# Designing a minibinder for a nucleotidyltransferase domain-containing protein

The target is a nucleotidyltransferase domain-containing protein from Eubacteriales.

Target sequence: MNLDLLPVSDISTLTLPKRFPEALQEALTKIDAHHKEMGLVYVCLFGSAARGEAEFGSDLDLLLLTNSESEKEVRLKVLEYEIGDDTSYVPVQVTVRRLCRFLDPESDVCGFNASIAPDLIVLRRYDDDSL

Starting binder sequence: RRLRRPVARFRFRDEDGNVGRVEVYVRRNYFVVAVYNPERGTLRLYPVRAPRSETNPRTIRRIVERVLRRRLGAVLV

Here is the predicted structure of the unmutated complex.
């Protein structure tokens, strides 16, 4: 998987149910404001929303790829920064992975990365080359 | 440090027998039922409309039970 070859998609190009574009934008606004603190490099959409198959009751499935050494600490920041909390009552699933482990096929023990890779849509690519 | 403490914590068992954790946070106009799936390391956030005056433990437990049952087919342990 070479995430740099994927275009960064705008929300307006996605096929989403009512309220999902607003919910996604609300989450992305908070992610943008805090991406450096979370060490984020990519934010991707996956699951039914990425496939254009989301219905009411579906989750917004976000993948946050980080250079942070601790996925747990990034998940705590998601809660601290209220990312996905008030998203027009659209449930948000936040999955955090270290970028280096996401790109390493040997780290994908349960096959999760492989299962979502065909559907990934890159929503953000942060140019964070410095520590 | 800046994260407000959850008002309730629970453990649940899903249909596969896996044990996960739930924490409930109070926001301005709603509760956030934060469900951790340890098998996948994922966090699911379920906003639930409720007045802040309904923060008693019995009401919070019922909300959590409904979310777990409806969304995950899971039960509290």
């Amino acid at each position: 998987m070479n995430l740099d070859l994927l275009p960064v998609s705008d929300i307006s190009t996605l096929t989403l149910p009512k309220r999902f574009p607003e919910a996604l934008q609300e989450a992305l606004t908070k992610i943008d404001a805090h991406h450096k603190e979370m060490g984020l490099v990519y934010v991707c959409l996956f699951g039914s929303a990425a496939r254009g198959e989301a219905e009411f009751g579906s989750d917004l499935d976000l993948l946050l790829l980080t250079n942070s050494e601790s996925e747990k600490e990034v998940r705590l920041k998601v809660l601290e920064y209220e990312i996905g909390d008030d998203t027009s009552y659209v449930p948000v699933q936040v999955t955090v992975r270290r970028l280096c482990r996401f790109l390493d096929p040997e780290s994908d023990v349960c096959g999760f990365n492989a299962s979502i890779a065909p559907d990934l849509i890159v929503l953000r690519r942060y140019d964070d080359d410095s520590l | 440090r800046r994260l407000r403490r959850p008002v309730a914590r629970f453990r649940f068992r899903d249909e596969d027998g896996n044990v996960g954790r739930v924490e409930v946070y109070v926001r301005r106009n709603y509760f956030v039922v934060a469900v951790y799936n340890p098998e996948r390391g994922t966090l699911r956030l379920y906003p639930v409309r409720a007045p802040r005056s309904e923060t008693n433990p019995r009401t919070i437990r019922r909300i959590v039970e409904r979310v777990l049952r409806r969304r995950l087919g899971a039960v509290l342990v």

Nothing here is measured in a lab: the structures and the effect of every replacement are computational predictions.

## The paired strand and its neighbor

Problem: The starting design is the first parent. How does it respond to L43K, on binder strand 4?

Solution: The variant ranks far lower and is dropped. In the parent, L43 rests against target L79 while its backbone hydrogen bonds to that of target V94, pairing a binder strand with a target strand. With lysine, no reliable binding arrangement emerges. A charged side chain is probably costly to bury against leucine.

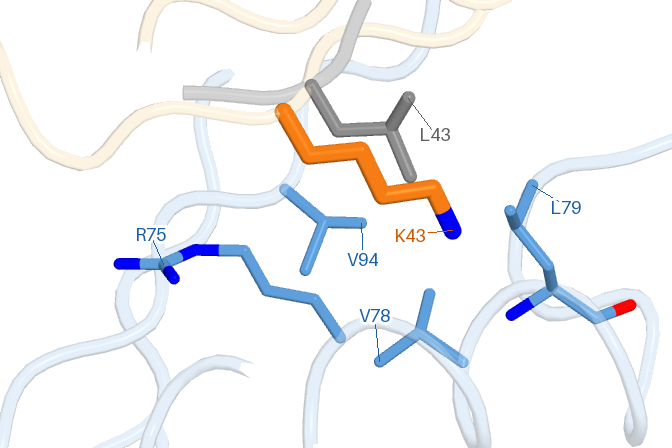
Binder replacement L43K with target R75, V78, L79 and V94; close-ups show the old side chain in gray, the new one in orange and target residues in blue. These views use one predicted model apiece and draw its polar contacts as dashes; only those that persist from model to model count as bonds in the text.

Problem: What does A34G, on binder strand 3, do?

Solution: It is predicted to be strongly deleterious, so alanine stays. A34 only grazes target L79, yet the glycine variant cannot be placed on the target with confidence. So slight a contact hardly explains the result. Glycine's flexibility may destabilize the binder's sheet.

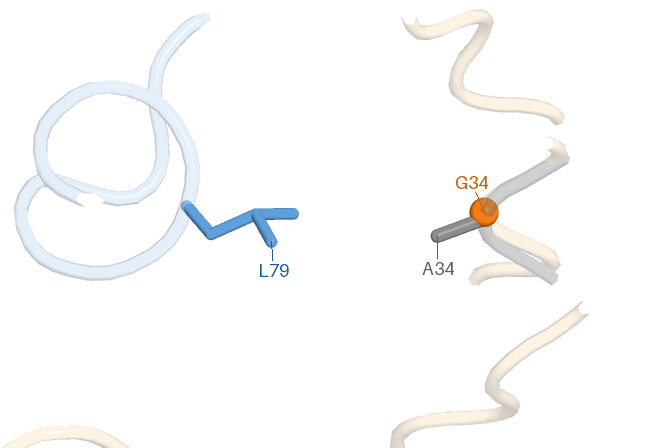
Binder replacement A34G with target L79.

Problem: How does R4K/Y36D fare, changing a binder loop and strand 3 together?

Solution: This variant outperforms the parent in silico and takes its place. Neither arginine nor lysine at position 4 makes a steady target contact here. Y36 makes none either, but D36 forms a salt bridge with target R75.

Elsewhere, binder Y30 gains contacts with target D85 and Y89. Binder R27 trades packing on target E82 for packing on D85, and binder Y25 and R27 lose contacts with target L79. The new charge pair is a plausible source of the gain, though this variant cannot separate the two replacements.

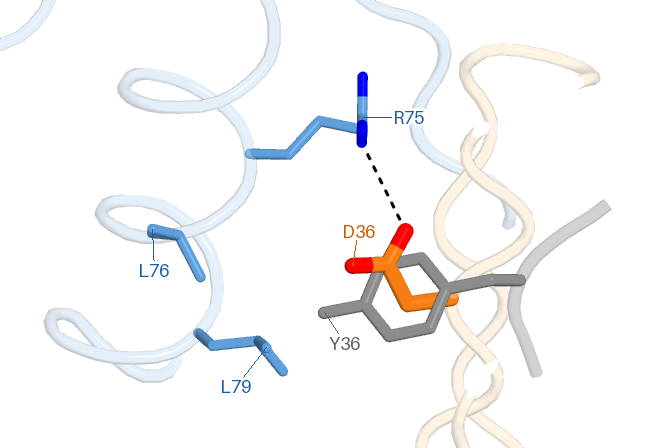
Binder replacement Y36D with target R75, L76 and L79.

Problem: With R4K/Y36D in place, what is the effect of L43K on strand 4?

Solution: Again it underperforms badly in silico, and leucine is kept. In this parent, L43 lies against both V78 and L79 of the target and pairs backbones with target V94. The lysine variant has no dependable placement. The same result in two backgrounds suggests that this patch of target helix needs a nonpolar partner.

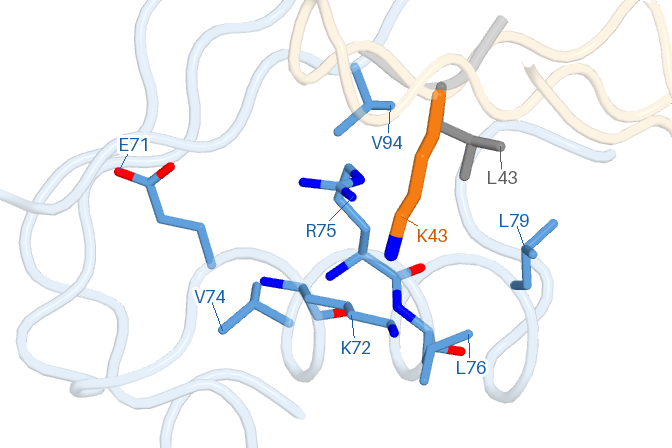
Binder replacement L43K, superimposed on the parent's pose, with target residues including R75, L79 and V94.

Problem: G41S adds a small polar side chain to binder strand 4. How does it rank?

Solution: It ranks higher and becomes the parent. G41 only brushes target R75 and the stretch from V94 to R97. S41 hydrogen bonds to target E71 and R75, pairs backbones with target V96, and also bonds to that backbone through its hydroxyl. Serine appears to extend the strand pairing while tying it to the target helix. Farther away, binder K4 comes against target E82, and binder R49 ends up near the like charge of target R19.

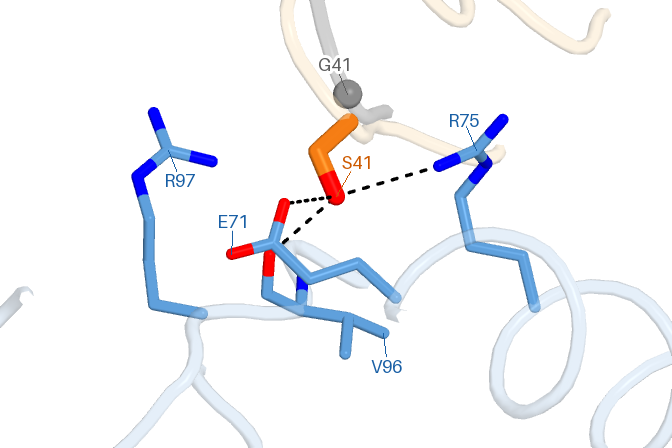
Binder replacement G41S with target E71, R75, V96 and R97.

Problem: What follows from R44S, farther along the same binder strand?

Solution: The replacement is predicted to be highly beneficial and is carried forward. R44 hydrogen bonds to target Q93 and lies against it. S44 keeps a hydrogen bond to Q93, and binder T42 now packs against that glutamine. The arginine's salt bridge with target D59, seen in the starting design, is already absent in the parent. Serine may do the remaining job with less crowding and less flexibility to lose, although the contacts alone do not explain so large a gain.

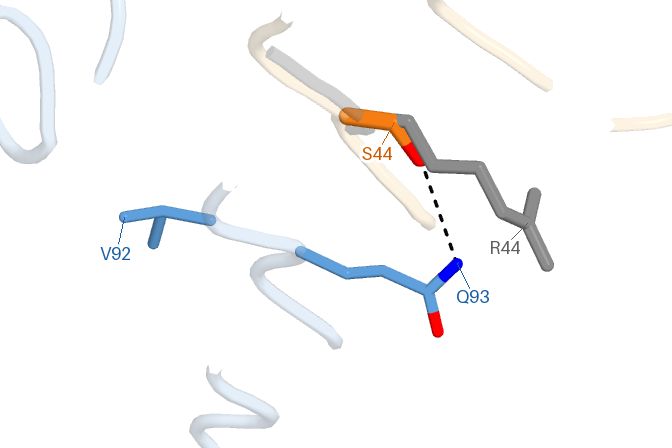
Binder replacement R44S with target V92 and Q93.

## The loops and the start of strand 4

Problem: Does N29R, in a binder loop, change the ranking?

Solution: It is predicted to be neutral, and the parent keeps N29. Asparagine and arginine both make only glancing contact with target Y89, so the added length and charge seem to find no partner.

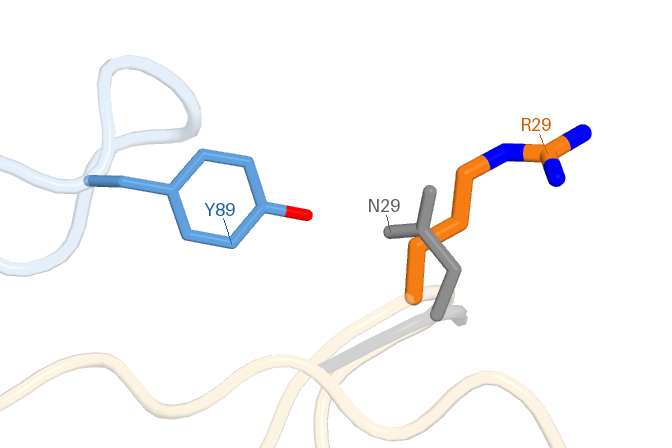
Binder replacement N29R with target Y89.

Problem: What happens when S41M puts a long nonpolar side chain on binder strand 4?

Solution: The variant ranks far below the parent and is set aside. M41 lies against target R97 but gives up serine's hydrogen bonds to target E71, R75 and V96. The backbone of neighboring binder R40 also loses its bond to R97. The new packing is apparently a poor exchange for that polar network.

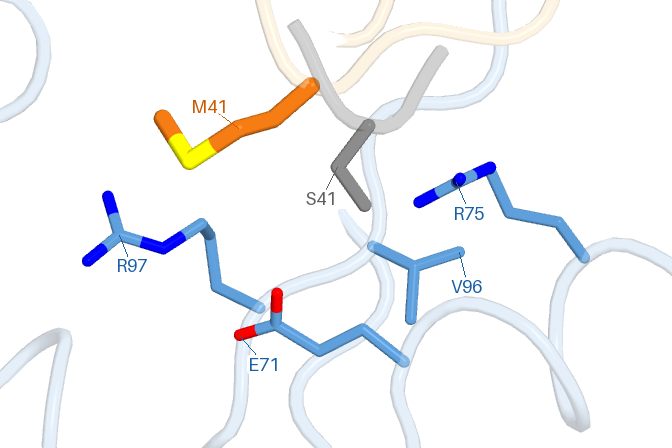
Binder replacement S41M with target E71, R75, V96 and R97.

Problem: How does a short acidic side chain, S41D, do at the same position?

Solution: It too is predicted to be strongly deleterious, so serine stays. D41 packs against target R97 and forms a salt bridge with it, but loses serine's hydrogen bonds and sits near the negative charge of target E71.

The binder shifts, gaining contacts with target L79 and D85 while its K4 loses a salt bridge to target E82 and its Y30 leaves target T87 and Y89. Repulsion from E71 may add to the cost of the lost bonds. A new salt bridge has to be weighed against the other charges nearby.

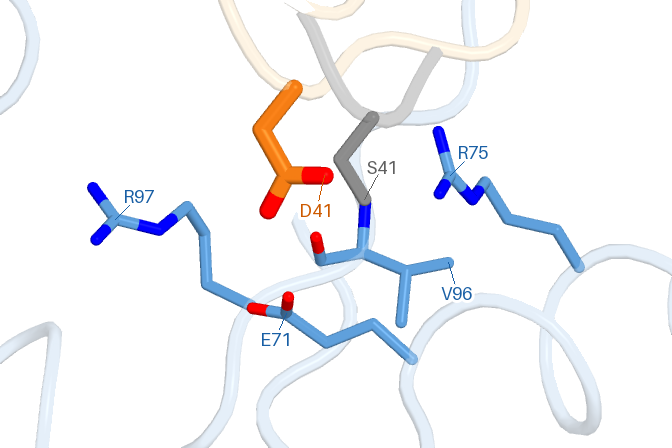
Binder replacement S41D with target E71, R75, V96 and R97.

Problem: S41I/T42V places two nonpolar, beta-branched residues on binder strand 4. What is the result?

Solution: The pair underperforms by a wide margin in silico, and neither replacement is kept. I41 only skims target R75 and V94 through V96, with none of serine's hydrogen bonds. T42 lies against target Q93 and T95, whereas V42 retains only Q93. Binder R40 and S44 lose their bonds to target R97 and Q93, respectively, while some packing appears around target E82 and D85. The other variants at position 41 make the loss of serine a likely cause, but valine's share is unresolved.

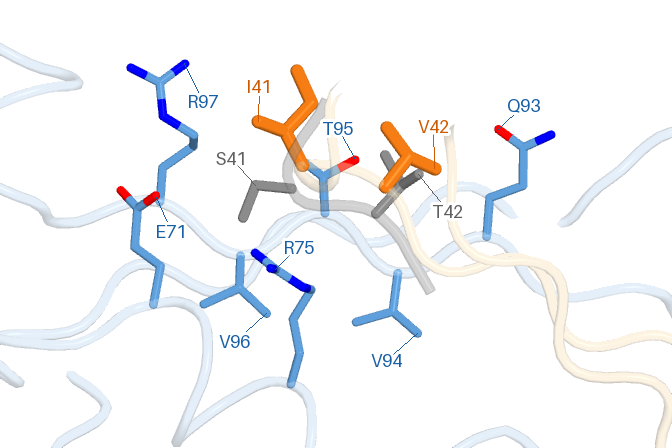
Binder replacements S41I/T42V with target E71, R75 and Q93 through R97.

Problem: What does L3F do in the binder's N-terminal loop?

Solution: The ranking hardly moves, and L3 remains. Leucine just reaches target E80, while the larger phenylalanine settles against it. Extra contact between a ring and an acidic residue seems to be worth little here.

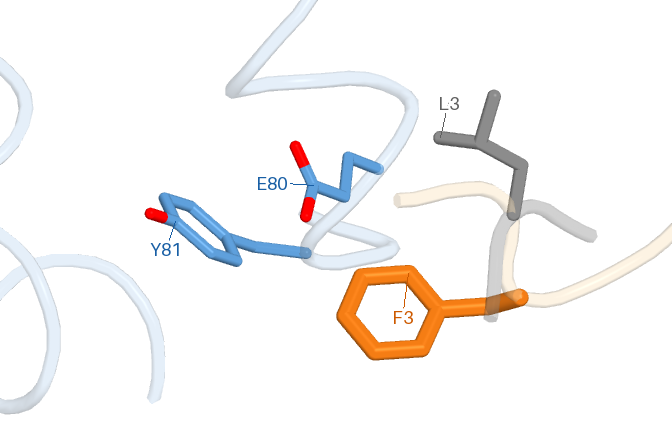
Binder replacement L3F with target E80 and Y81.

## Across the binder's sheet

Problem: Y46F removes a hydroxyl from binder strand 4. How does the variant compare?

Solution: It ranks about level with the parent, which keeps Y46. Either ring rests on target P91. Aromatic rings often pack well against proline, and the ring is probably what matters in this contact.

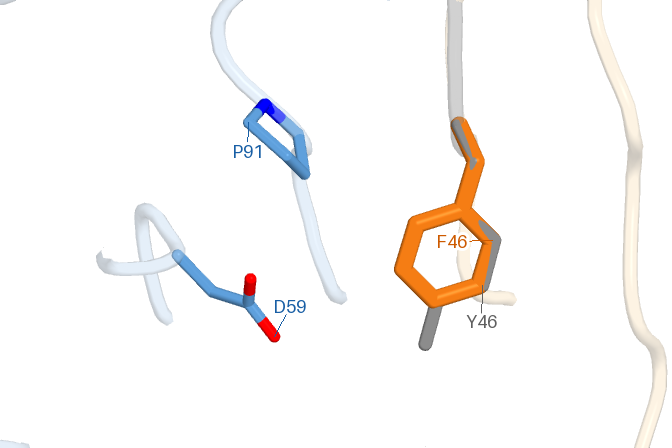
Binder replacement Y46F with target D59 and P91.

Problem: D36Y restores the starting residue on binder strand 3. What is its effect?

Solution: The variant ranks far lower, so D36 is retained. Tyrosine touches target R75 and hydrogen bonds to it, but the salt bridge is gone. Binder S41 also loses its bonds to target E71 and R75 and its backbone pairing with target V96. Aspartate may hold R75 in a position that supports the serine network. This reversal isolates the value of D36 in the current parent, while leaving the contribution of R4K unknown.

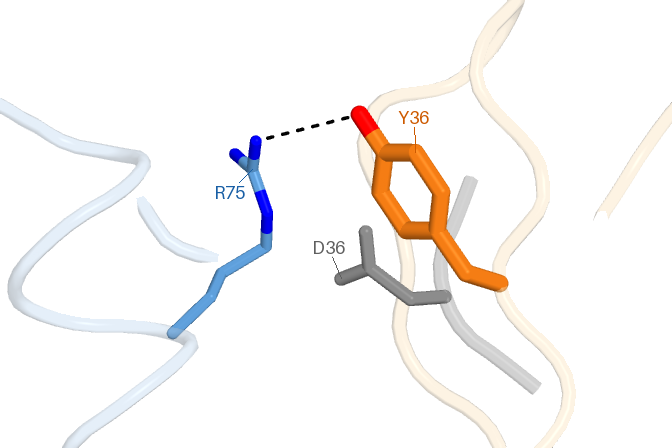
Binder replacement D36Y with target R75.

Problem: How does binder strand 4 respond to T42D?

Solution: The replacement is predicted to be severely deleterious and is discarded. Like threonine, D42 lies against target Q93 and T95, but binder S44 loses its hydrogen bond to Q93. That change explains the drop only in part. Aspartate's low preference for strands, or the cost of shielding its charge from water, may contribute.

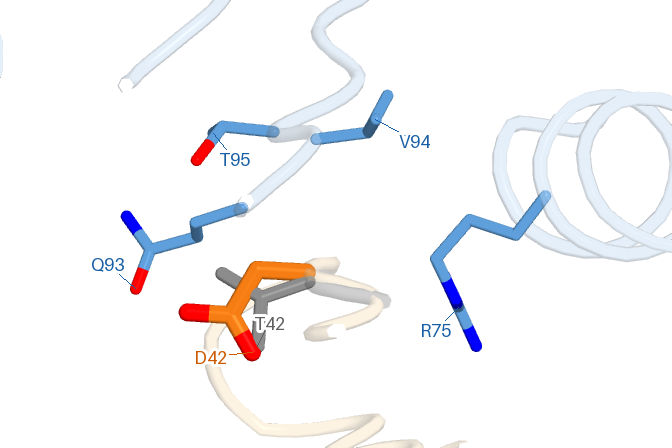
Binder replacement T42D with target R75, Q93, V94 and T95.

Problem: And what of a nonpolar residue there, T42L?

Solution: It underperforms the parent in silico, though less severely than aspartate, and T42 stays. L42 keeps the packing against target Q93 but loses T95, and binder S41 loses its bond to target R75. New contacts from binder R27 to target E82 and from binder V32 to target D85 do not appear to compensate. Threonine, being compact, uncharged and suited to strands, plausibly fits here better than either alternative.

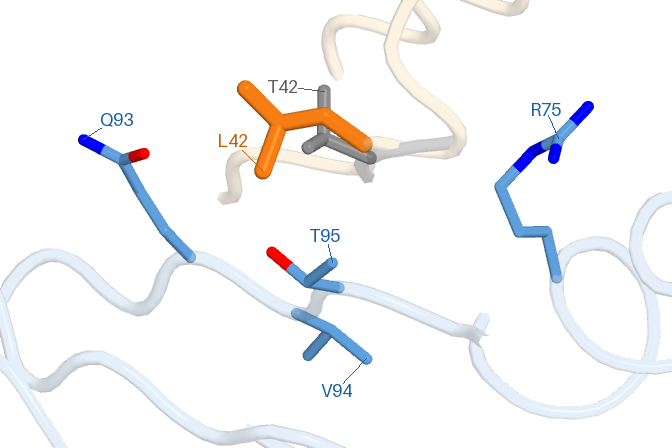
Binder replacement T42L with target R75, Q93, V94 and T95.

## Around the target's acidic loop

Problem: R2H/N18D alters the binder's N-terminal loop and strand 2. Where does it rank?

Solution: It ranks higher, and both replacements pass into the new parent. R2 has no steady target contact, whereas H2 hydrogen bonds to target E82. Position 18 makes no lasting contact as either asparagine or aspartate. Binder R27 also gains a salt bridge with target E82 and packing against target D85. Closer engagement of this acidic loop may explain the gain, but both replacements also reduce the binder's positive charge, and neither is tested alone.

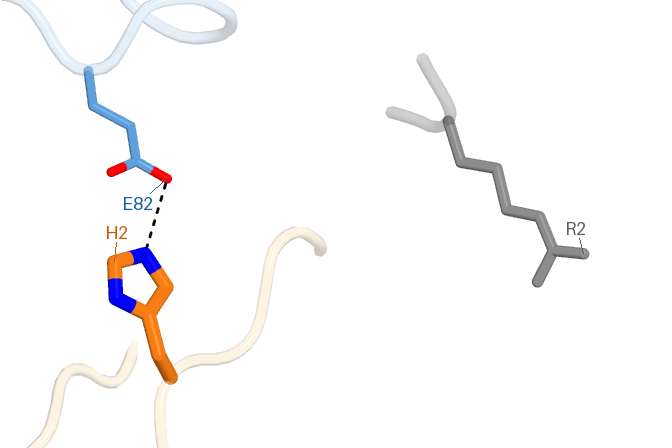
Binder replacement R2H with target E82, the earlier binder superimposed on the variant's pose.

Problem: What comes of L45I/Y46F on binder strand 4?

Solution: The pair is predicted to be neutral and is not adopted. Like leucine, I45 sits against target G84 and pairs backbones with target V92, while F46 preserves the ring contact with target P91. Binder V32 gains packing on target D85, while binder T42 and P47 lose theirs on target Q93 and V90, respectively. These conservative replacements are probably tolerated because each preserves its own contacts.

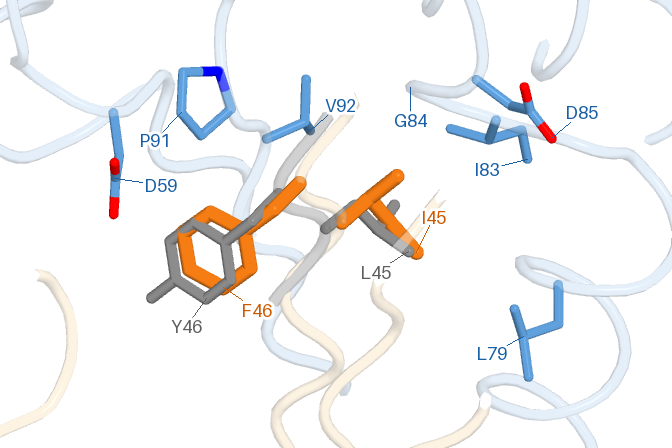
Binder replacements L45I/Y46F with target residues including G84, P91 and V92.

Problem: How does V32Q/R49V, on binder strands 3 and 4, compare with the parent?

Solution: It performs about the same in silico, so the parent stands. V32 only grazes target D85, whereas Q32 hydrogen bonds to it and to the backbone of target G84. V49 packs against target Y89, which R49 scarcely reaches. Further hydrogen bonds form to target D86, Y89 and T95.

Against this, binder R27 loses its salt bridge with target E82, and binder Y30 loses its bond to target D85 and its packing on T87. The gains and losses may cancel, since new polar contacts can displace existing ones.

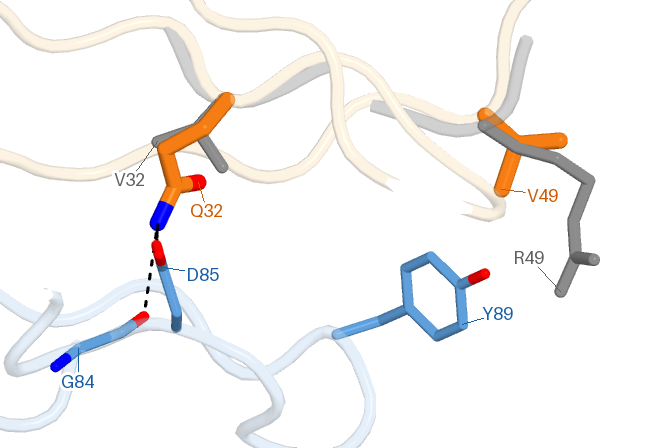
Binder replacements V32Q/R49V with target G84, D85 and Y89.

## The whole interface

The best design carries R2H/R4K/N18D/Y36D/G41S/R44S. It ranks far above the starting design, and its interface is predicted with confidence.

Final binder sequence: RHLKRPVARFRFRDEDGDVGRVEVYVRRNYFVVAVDNPERSTLSLYPVRAPRSETNPRTIRRIVERVLRRRLGAVLV

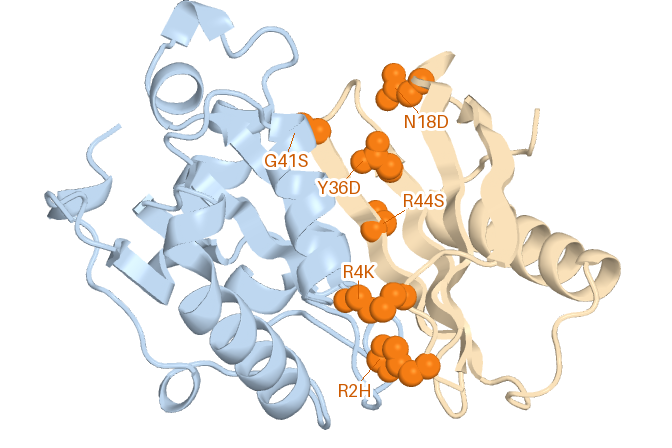
The final complex, with the target in pale blue, the binder in pale orange and side chains that differ from the start as orange spheres.

The predictions favor a binder strand whose positions 41, 43 and 45 pair backbones with target V96, V94 and V92. Position 41 does best as serine, whose small hydroxyl also reaches target E71 and R75, with an aspartate at binder position 36 to pair with R75. Position 43 favors nonpolar leucine against target V78 and L79. Compact polar side chains suit the positions between them: threonine at 42 against target Q93 and T95, and serine at 44 bonded to Q93.

Toward the target's acidic loop, the favored design offers H2, K4, R27 and Y30 to target E82 and D85. Binder position 45 accepts leucine or isoleucine, and position 46 either tyrosine or phenylalanine against target P91. The replacements tried at binder positions 3, 29, 32 and 49 bring no predicted gain.

In the binder, the predictions argue against lysine at 43, glycine at 34, a return to tyrosine at 36, bulky or acidic residues at 41, and aspartate or leucine at 42. They favor keeping the strand pairing and the network around target R75 intact over trading them for contacts elsewhere.